# Designing a minibinder against a bacterial YCII-related domain-containing protein

Target, a bacterial YCII-related domain-containing protein: MAKAIKVSDLYSQPPGEFYLLYNLTMIIVLDRKITPEEFENAKEVYPDYIKTVVDTEKSVMAVGGEFHIDCEEALISQGSKLENLYGGGYRVSTKEVEYIAMSNFKPVLNKITYEVMDHEIRKKIYSLTKEYLEI

Starting minibinder: PSREEQLLEAVREFVQSFDEAGKEITMDDFAKFLAKYGITREEIGFLAQNDPAFNGLVMFFMR

In silico complex, binder last:
Amino acid sequence: MAKAIKVSDLYSQPPGEFYLLYNLTMIIVLDRKITPEEFENAKEVYPDYIKTVVDTEKSVMAVGGEFHIDCEEALISQGSKLENLYGGGYRVSTKEVEYIAMSNFKPVLNKITYEVMDHEIRKKIYSLTKEYLEI
Amino acid sequence: PSREEQLLEAVREFVQSFDEAGKEITMDDFAKFLAKYGITREEIGFLAQNDPAFNGLVMFFMR
């Protein structure tokens, strides 16, 4: 799928004010299934999406917020190591797990893709996301 | 020049190089640009507020 944009199309993107009005959400750190109230506080209005960052070592996740790096910071502040953090998302309407975030690009750690490619890590992300977010 | 002025110039040069080449900007290109200059979360906000093309990059790639 195309992950590219023409320079001319940069100017037709919605302004950041629009995004904040509709998608300002809370960051919630989970080591158990999310409550319905927490779910609504983490969910973006458009497109029915929850940002996720998973700590595969501690089996915890941070959800919501403005950027994936904010979720990473929340987990690091609670003792997570950057090397164990993987960004993705949860599509609420389809219940699909996503494995892509710009924050996954960490060249200092030799992580040079934004999609998580390791099968065992994807499996862990999937199981935690379904266990904690599917309600 | 201040760090902020240097970053604004770097953004303009980055975007212009793709425009002059007739090339699209990829997620990989944008991520490498951010990493090259060590651009922080706070600086992303500053650049988006002060450069419409950078706002477009954020809205297209970072949502």
């Amino acid at each position: 799928m195309a992950k590219a944009i023409k320079v001319s199309d940069l100017y037709s993107q919605p302004p950041g004010e629009f995004y904040l009005l509709y998608n300002l959400t809370m960051i919630i750190v989970l080591d158990r299934k999310i409550t319905p109230e927490e779910f609504e506080n983490a969910k973006e209005v458009y497109p029915d999406y929850i940002k996720t960052v998973v700590d595969t070592e501690k089996s915890v996740m941070a959800v919501g917020g403005e950027f994936h790096i904010d979720c990473e910071e929340a987990l690091i502040s609670q003792g997570s190591k950057l090397e164990n953090l993987y960004g993705g998302g949860y599509r609420v309407s389809t219940k699909e797990v996503e494995y892509i975030a710009m924050s996954n690009f960490k060249p200092v750690l030799n992580k040079i893709t934004y999609e998580v490619m390791d099968h065992e890590i994807r499996k862990k992300i999937y199981s935690l996301t379904k266990e904690y977010l599917e309600i | 020049p201040s760090r902020e002025e240097q970053l604004l110039e770097a953004v303009r040069e980055f975007v212009q190089s793709f425009d002059e080449a007739g090339k699209e900007i990829t997620m990989d290109d944008f991520a490498k640009f951010l990493a090259k200059y060590g651009i922080t979360r706070e600086e992303i906000g500053f650049l988006a507020q002060n450069d419409p093309a950078f706002n477009g990059l954020v809205m297209f790639f970072m949502r």

All structures and binding effects described here are computed, not measured.

## Helix 3, helix 4 and the loop before helix 2

The first variant is R41K + R63Q. In the starting design, our initial reference, binder R41 on helix 3 lies against target F67 and I69 and forms a salt bridge with D70, while the binder's terminal R63 rests on target Y19. Predicted binding is reduced. No reliable pose emerges, so the loss cannot be traced to either arginine.

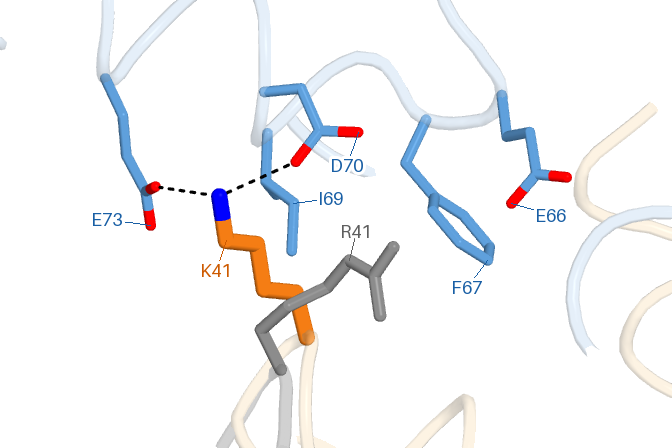
R41K near target F67, I69 and D70, with the old side chain in gray, the new one in orange and target residues in blue. In every panel, a dashed line is a polar contact in that particular model; some don't hold up in repeat predictions, and the text doesn't count them.

R41M + N55S replaces the same arginine along with N55 on helix 4, which hydrogen bonds to the backbone of target P14. Again predicted binding is reduced, and the binder's placement is uncertain. Methionine cannot form a salt bridge and serine may be too short to reach that backbone, so either could contribute.

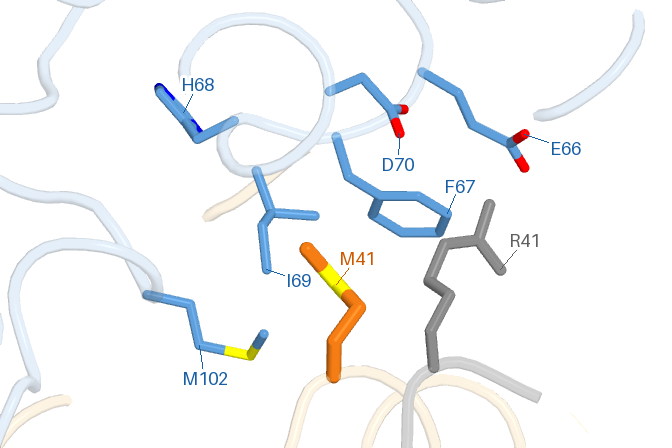
R41M beside target F67, I69 and D70.

Next is E24Y + A53V + L57T. Binder loop residue E24 lies along target A4, I5 and K6, while A53 and L57 on helix 4 touch target Y11 and L10, respectively. The combination reduces predicted binding and yields no dependable structure. One possible cost is that valine and threonine, both β-branched, tend to suit helices poorly.

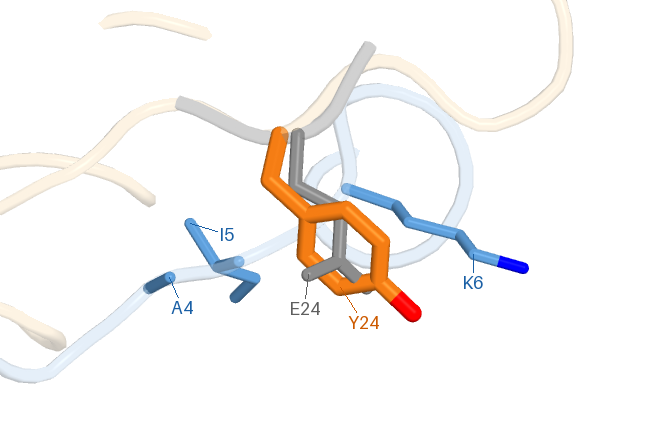
E24Y alongside target A4, I5 and K6.

In A35K + F61L, the alanine on helix 2 only grazes target F105 and P107, whereas the phenylalanine on helix 4 sits against target K3 and I5. Predicted binding is reduced, with no clear pose. Leucine may cover that surface less well, or lysine may crowd its neighbors.

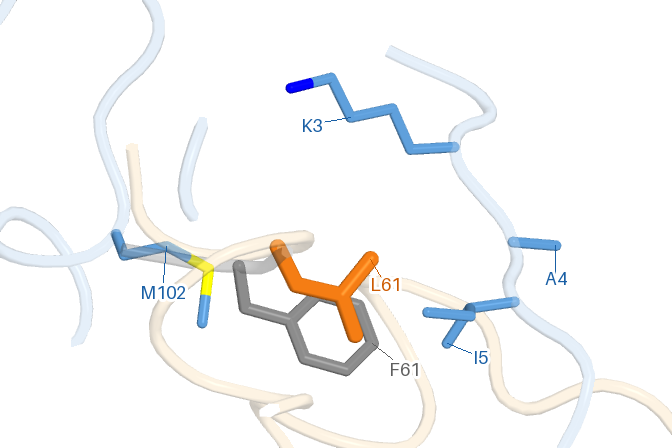
F61L near target K3, A4 and I5.

R41V changes only the arginine that meets target F67, I69 and D70. This is enough to reduce predicted binding. The new contacts are unresolved, but a short, neutral valine probably lacks both the reach and the charge for this site.

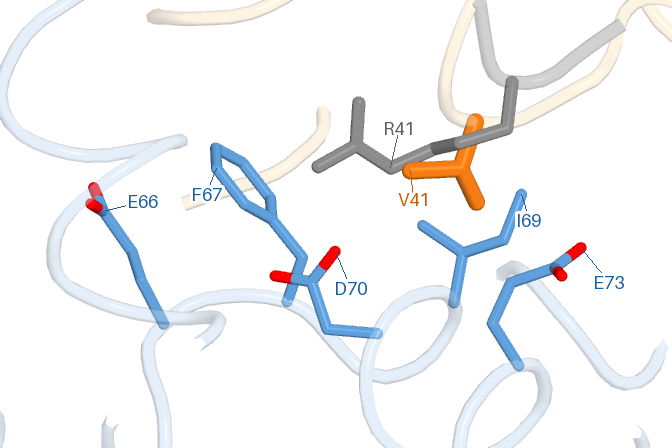
R41V with target F67, I69, D70 and E73.

## Along the target's N-terminal stretch

A48S + F60H pairs a helix 3 position that has no consistent target contact with a helix 4 ring that touches target K3, A4, I5 and Q13. Predicted binding is improved, and this variant becomes the reference.

H60 stays against target I5 and hydrogen bonds to the backbone of K3. Binder R41 trades its contact with target F67 for F18 and E73, including a hydrogen bond to the F18 backbone, and binder R63 leaves target Y19. A polar ring plausibly suits exposed backbone better than phenylalanine, although A48S may share the credit.

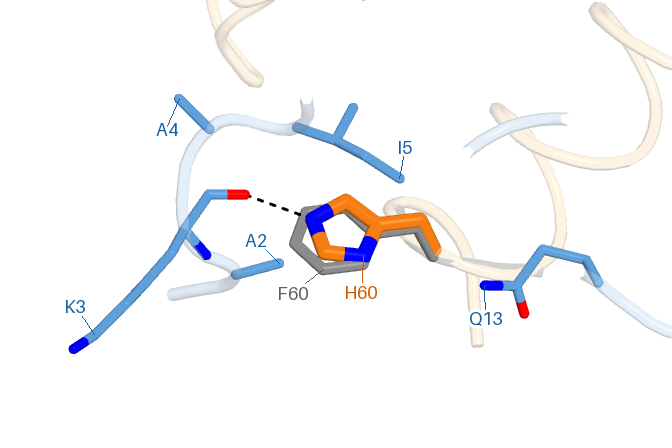
F60H beside target K3, A4, I5 and Q13.

On that background comes M27Q + E42D + L57M. M27 on helix 2 contacts target M1, A2, M102 and Y114, E42 on helix 3 has no regular partner, and binder L57 leans on target L10. The result is improved predicted binding, so all three changes carry forward.

Q27 keeps target M102 and Y114 and restores a backbone-to-backbone hydrogen bond with K3 seen in the starting design. M57 still covers target L10, and D42 finds no firm contact. Binder H60 now bonds to the backbone of target A4, and binder F61 settles against target K3 and A4. Meanwhile, binder R41 loses its bond to target F18, and binder Q49 and M59 lose target Y19 and G16, respectively. A closer fit along the target's N-terminus may explain the gain, but no single change is isolated.

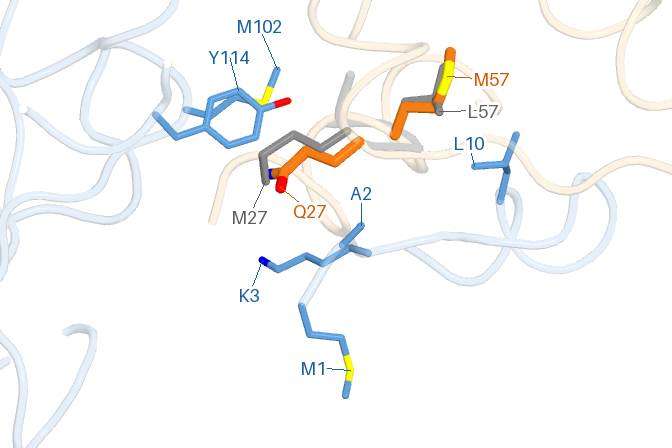
M27Q and L57M with target K3, L10, M102 and Y114.

A53F + N55K + R63K alters the binder's C-terminal region. Here A53 touches target L10 and Y11, N55 bonds to the backbone of target P14, and R63 lies on target F67 while forming a salt bridge with E66. Predicted binding is greatly reduced, and no trustworthy pose remains. Phenylalanine may be too large for the alanine's space, though either lysine could also disrupt a polar contact.

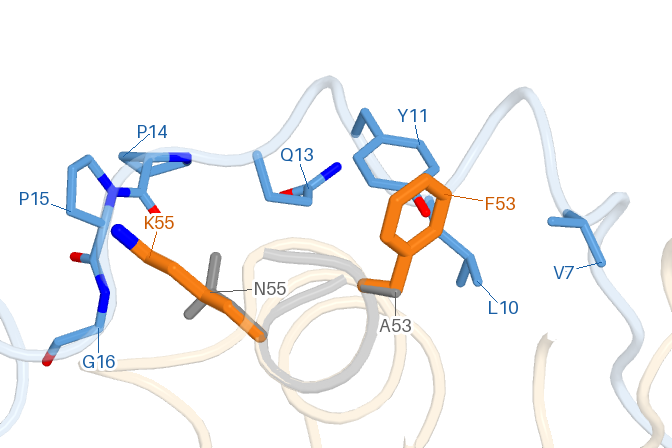
A53F and N55K, overlaid on the reference pose, near target L10, Y11 and P14.

P52A replaces a proline at the start of helix 4 that rests on target Y11. Predicted binding is improved, and the change joins the reference.

A52 keeps the contact with target Y11, and the differences appear elsewhere. Binder R41 gains a hydrogen bond to target Y19 and contact with L21, and binder I44 also reaches target Y19. Binder N55 releases target P14 and now bonds to the backbone of E17 and Y19. Removing the rigid proline ring may let helices 3 and 4 seat more favorably.

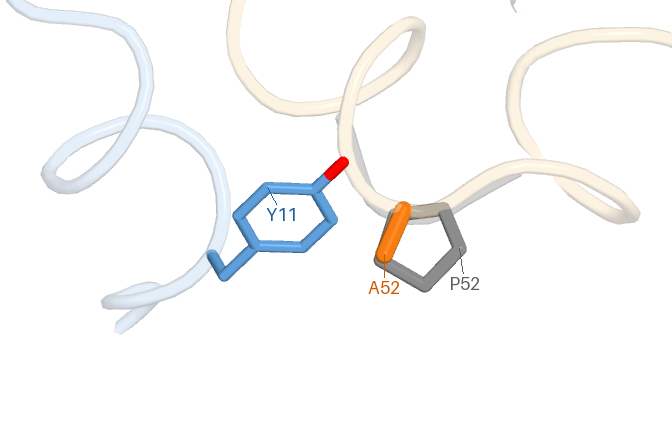
P52A next to target Y11.

A35R + A53K + N55E puts charges at three neutral sites. Binder A35 now touches target P107, A53 sits against target L10 and Y11, and N55 contacts target F18 alongside its backbone bonds. A large reduction in predicted binding follows, with no settled pose. Long side chains may not fit where the alanines sit, and glutamate cannot donate a hydrogen bond as asparagine does.

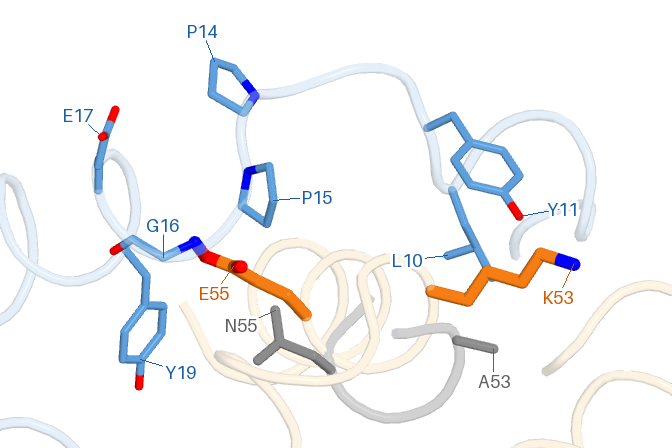
N55E and A53K among target L10, Y11, E17 and Y19.

## Around the target's acidic patch

In R41M + A53E + R63Y, the alanine is again the one facing target L10 and Y11. Binder R41 pairs with target D70, bonds to Y19 and touches L21, I69 and E73, while binder R63 forms salt bridges with target E17 and E66. Predicted binding is sharply reduced. The pose is unreliable, but removing two positive charges and adding a negative one is plausibly a poor match for these acidic partners.

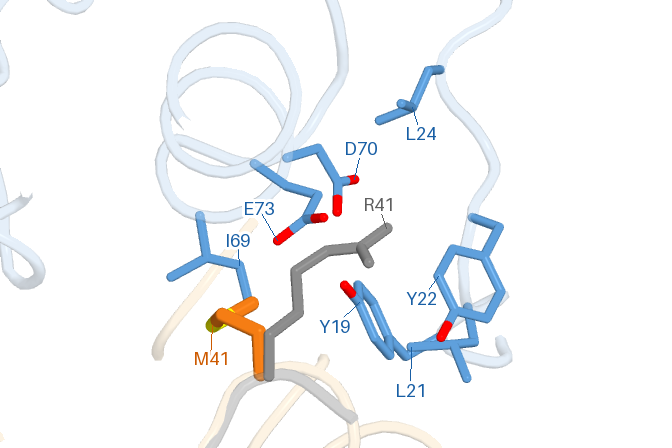
R41M, overlaid on the reference pose, near target Y19, I69, D70 and E73.

R41K now appears alone, at the site bordered by target Y19, L21, I69, D70 and E73. Predicted binding is reduced. Lysine keeps all of those partners, including the hydrogen bond and salt bridge, so the local contacts do not explain the result. The only contact lost is between binder K32 and target F105. Arginine's broad, flat guanidinium group may simply offer better geometry than lysine's amine.

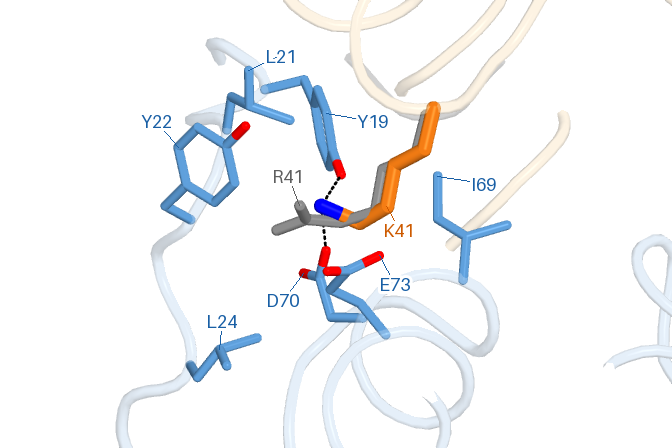
R41K among target Y19, L21, I69, D70 and E73.

K23I + A31S + R63E spans three regions of the binder. Loop residue K23 brushes target V7, A31 on helix 2 nestles against target F105 and Y114, and R63 pairs with target E17 and E66. This variant has much reduced predicted binding and cannot be placed with confidence. Repulsion between E63 and the target glutamates is a reasonable suspect, though the other changes may contribute.

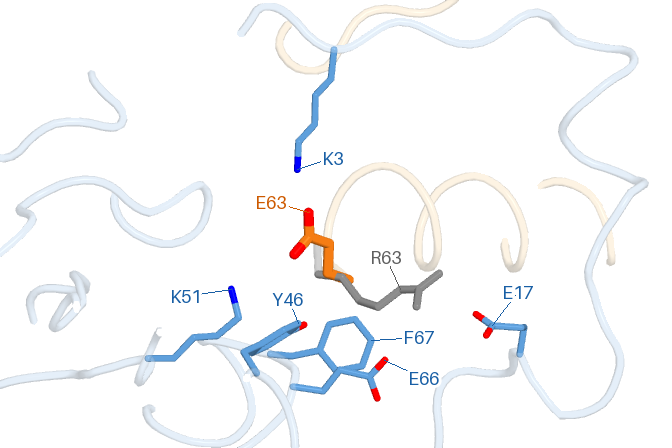
R63E, overlaid on the reference pose, near target E17, E66 and F67.

D42A trims a helix 3 residue that only skims target L21 and Y22. Predicted binding is reduced. A42 remains in marginal contact with target L21, and so small a difference offers no clear explanation.

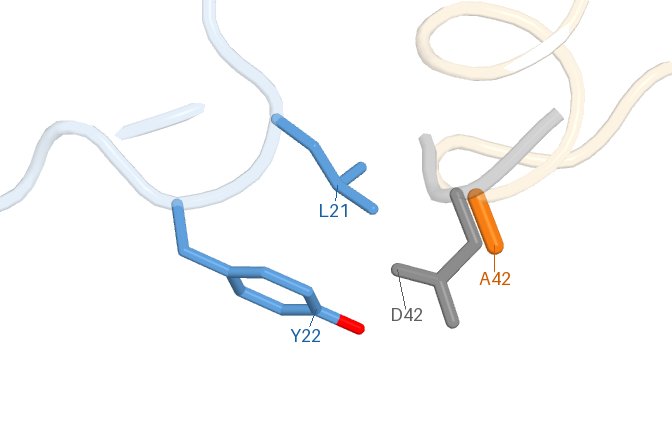
D42A beside target L21 and Y22.

## Hydrophobic contacts near target V7 and M102

With D19N + A31I + M62Y, the residues replaced are D19 on helix 1, touching target V7, A31, against target F105 and Y114, and M62 on helix 4, among target F67, I69 and M102. Predicted binding is strongly reduced, leaving no credible pose. Extra bulk at binder position 31 or 62 could hold the surfaces apart, but the effects cannot be separated from each other or from D19N.

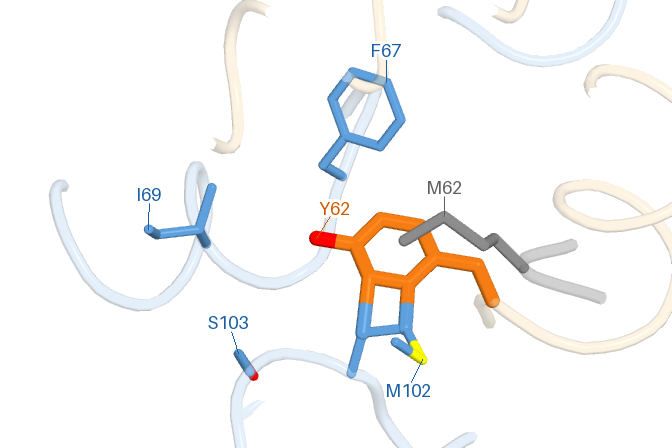
M62Y near target F67, I69 and M102.

I25W changes a binder loop residue whose backbone hydrogen bonds to that of target I5 and which also contacts V7. On its own, it greatly reduces predicted binding. There is no reliable structure to inspect, but the large indole may fail to fit beside target V7 and so disturb the backbone pairing.

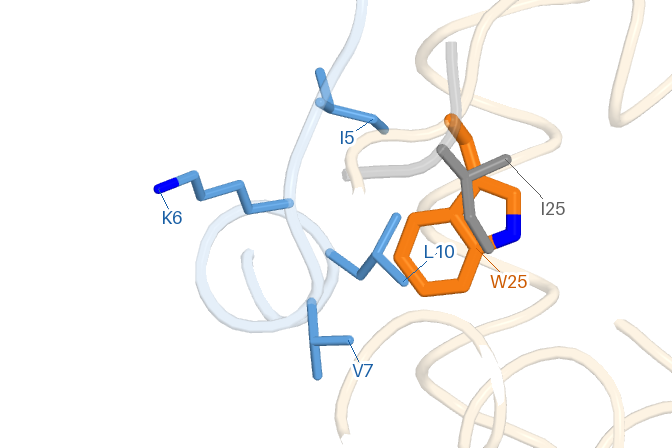
I25W with target I5, K6, V7 and L10.

## The interface as a whole

The best design carries M27Q + E42D + A48S + P52A + L57M + F60H. Its predicted binding is greatly improved over the start, and its interface is modelled with confidence.

Final minibinder: PSREEQLLEAVREFVQSFDEAGKEITQDDFAKFLAKYGITRDEIGFLSQNDAAFNGMVMHFMR

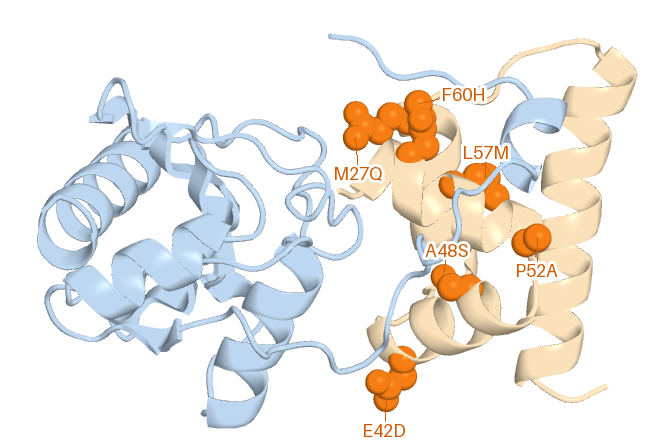
The final complex, with the target in pale blue, the binder in pale orange and side chains that differ from the start as orange spheres.

Along the target's N-terminal stretch, the predictions favor hydrogen bonds to exposed backbone, supported by nonpolar contacts. The backbones of binder I25 and Q27 pair with target I5 and K3, the polar ring of H60 bonds to target A4, and binder F61 lies alongside. Binder V15 and M57 cover target L10, and alanines at 52 and 53 face target Y11. Of the retained changes, only P52A is tested alone.

At the acidic patch, the predictions favor arginine at binder position 41, where even lysine falls short. They also appear to favor R63 against target E17 and E66, although that evidence comes from combined changes. Binder V58, M59 and M62 supply hydrophobic cover around target F67, N55 offers an amide to the target backbone, and the small A31 fits against target F105 and Y114.

The clearest things to avoid are tryptophan at binder position 25, replacing R41, and trimming D42 to alanine. More tentatively, the predictions argue against bulky or charged side chains at the close-fitting alanines 31, 35 and 53, replacing N55, and placing a negative charge at 63.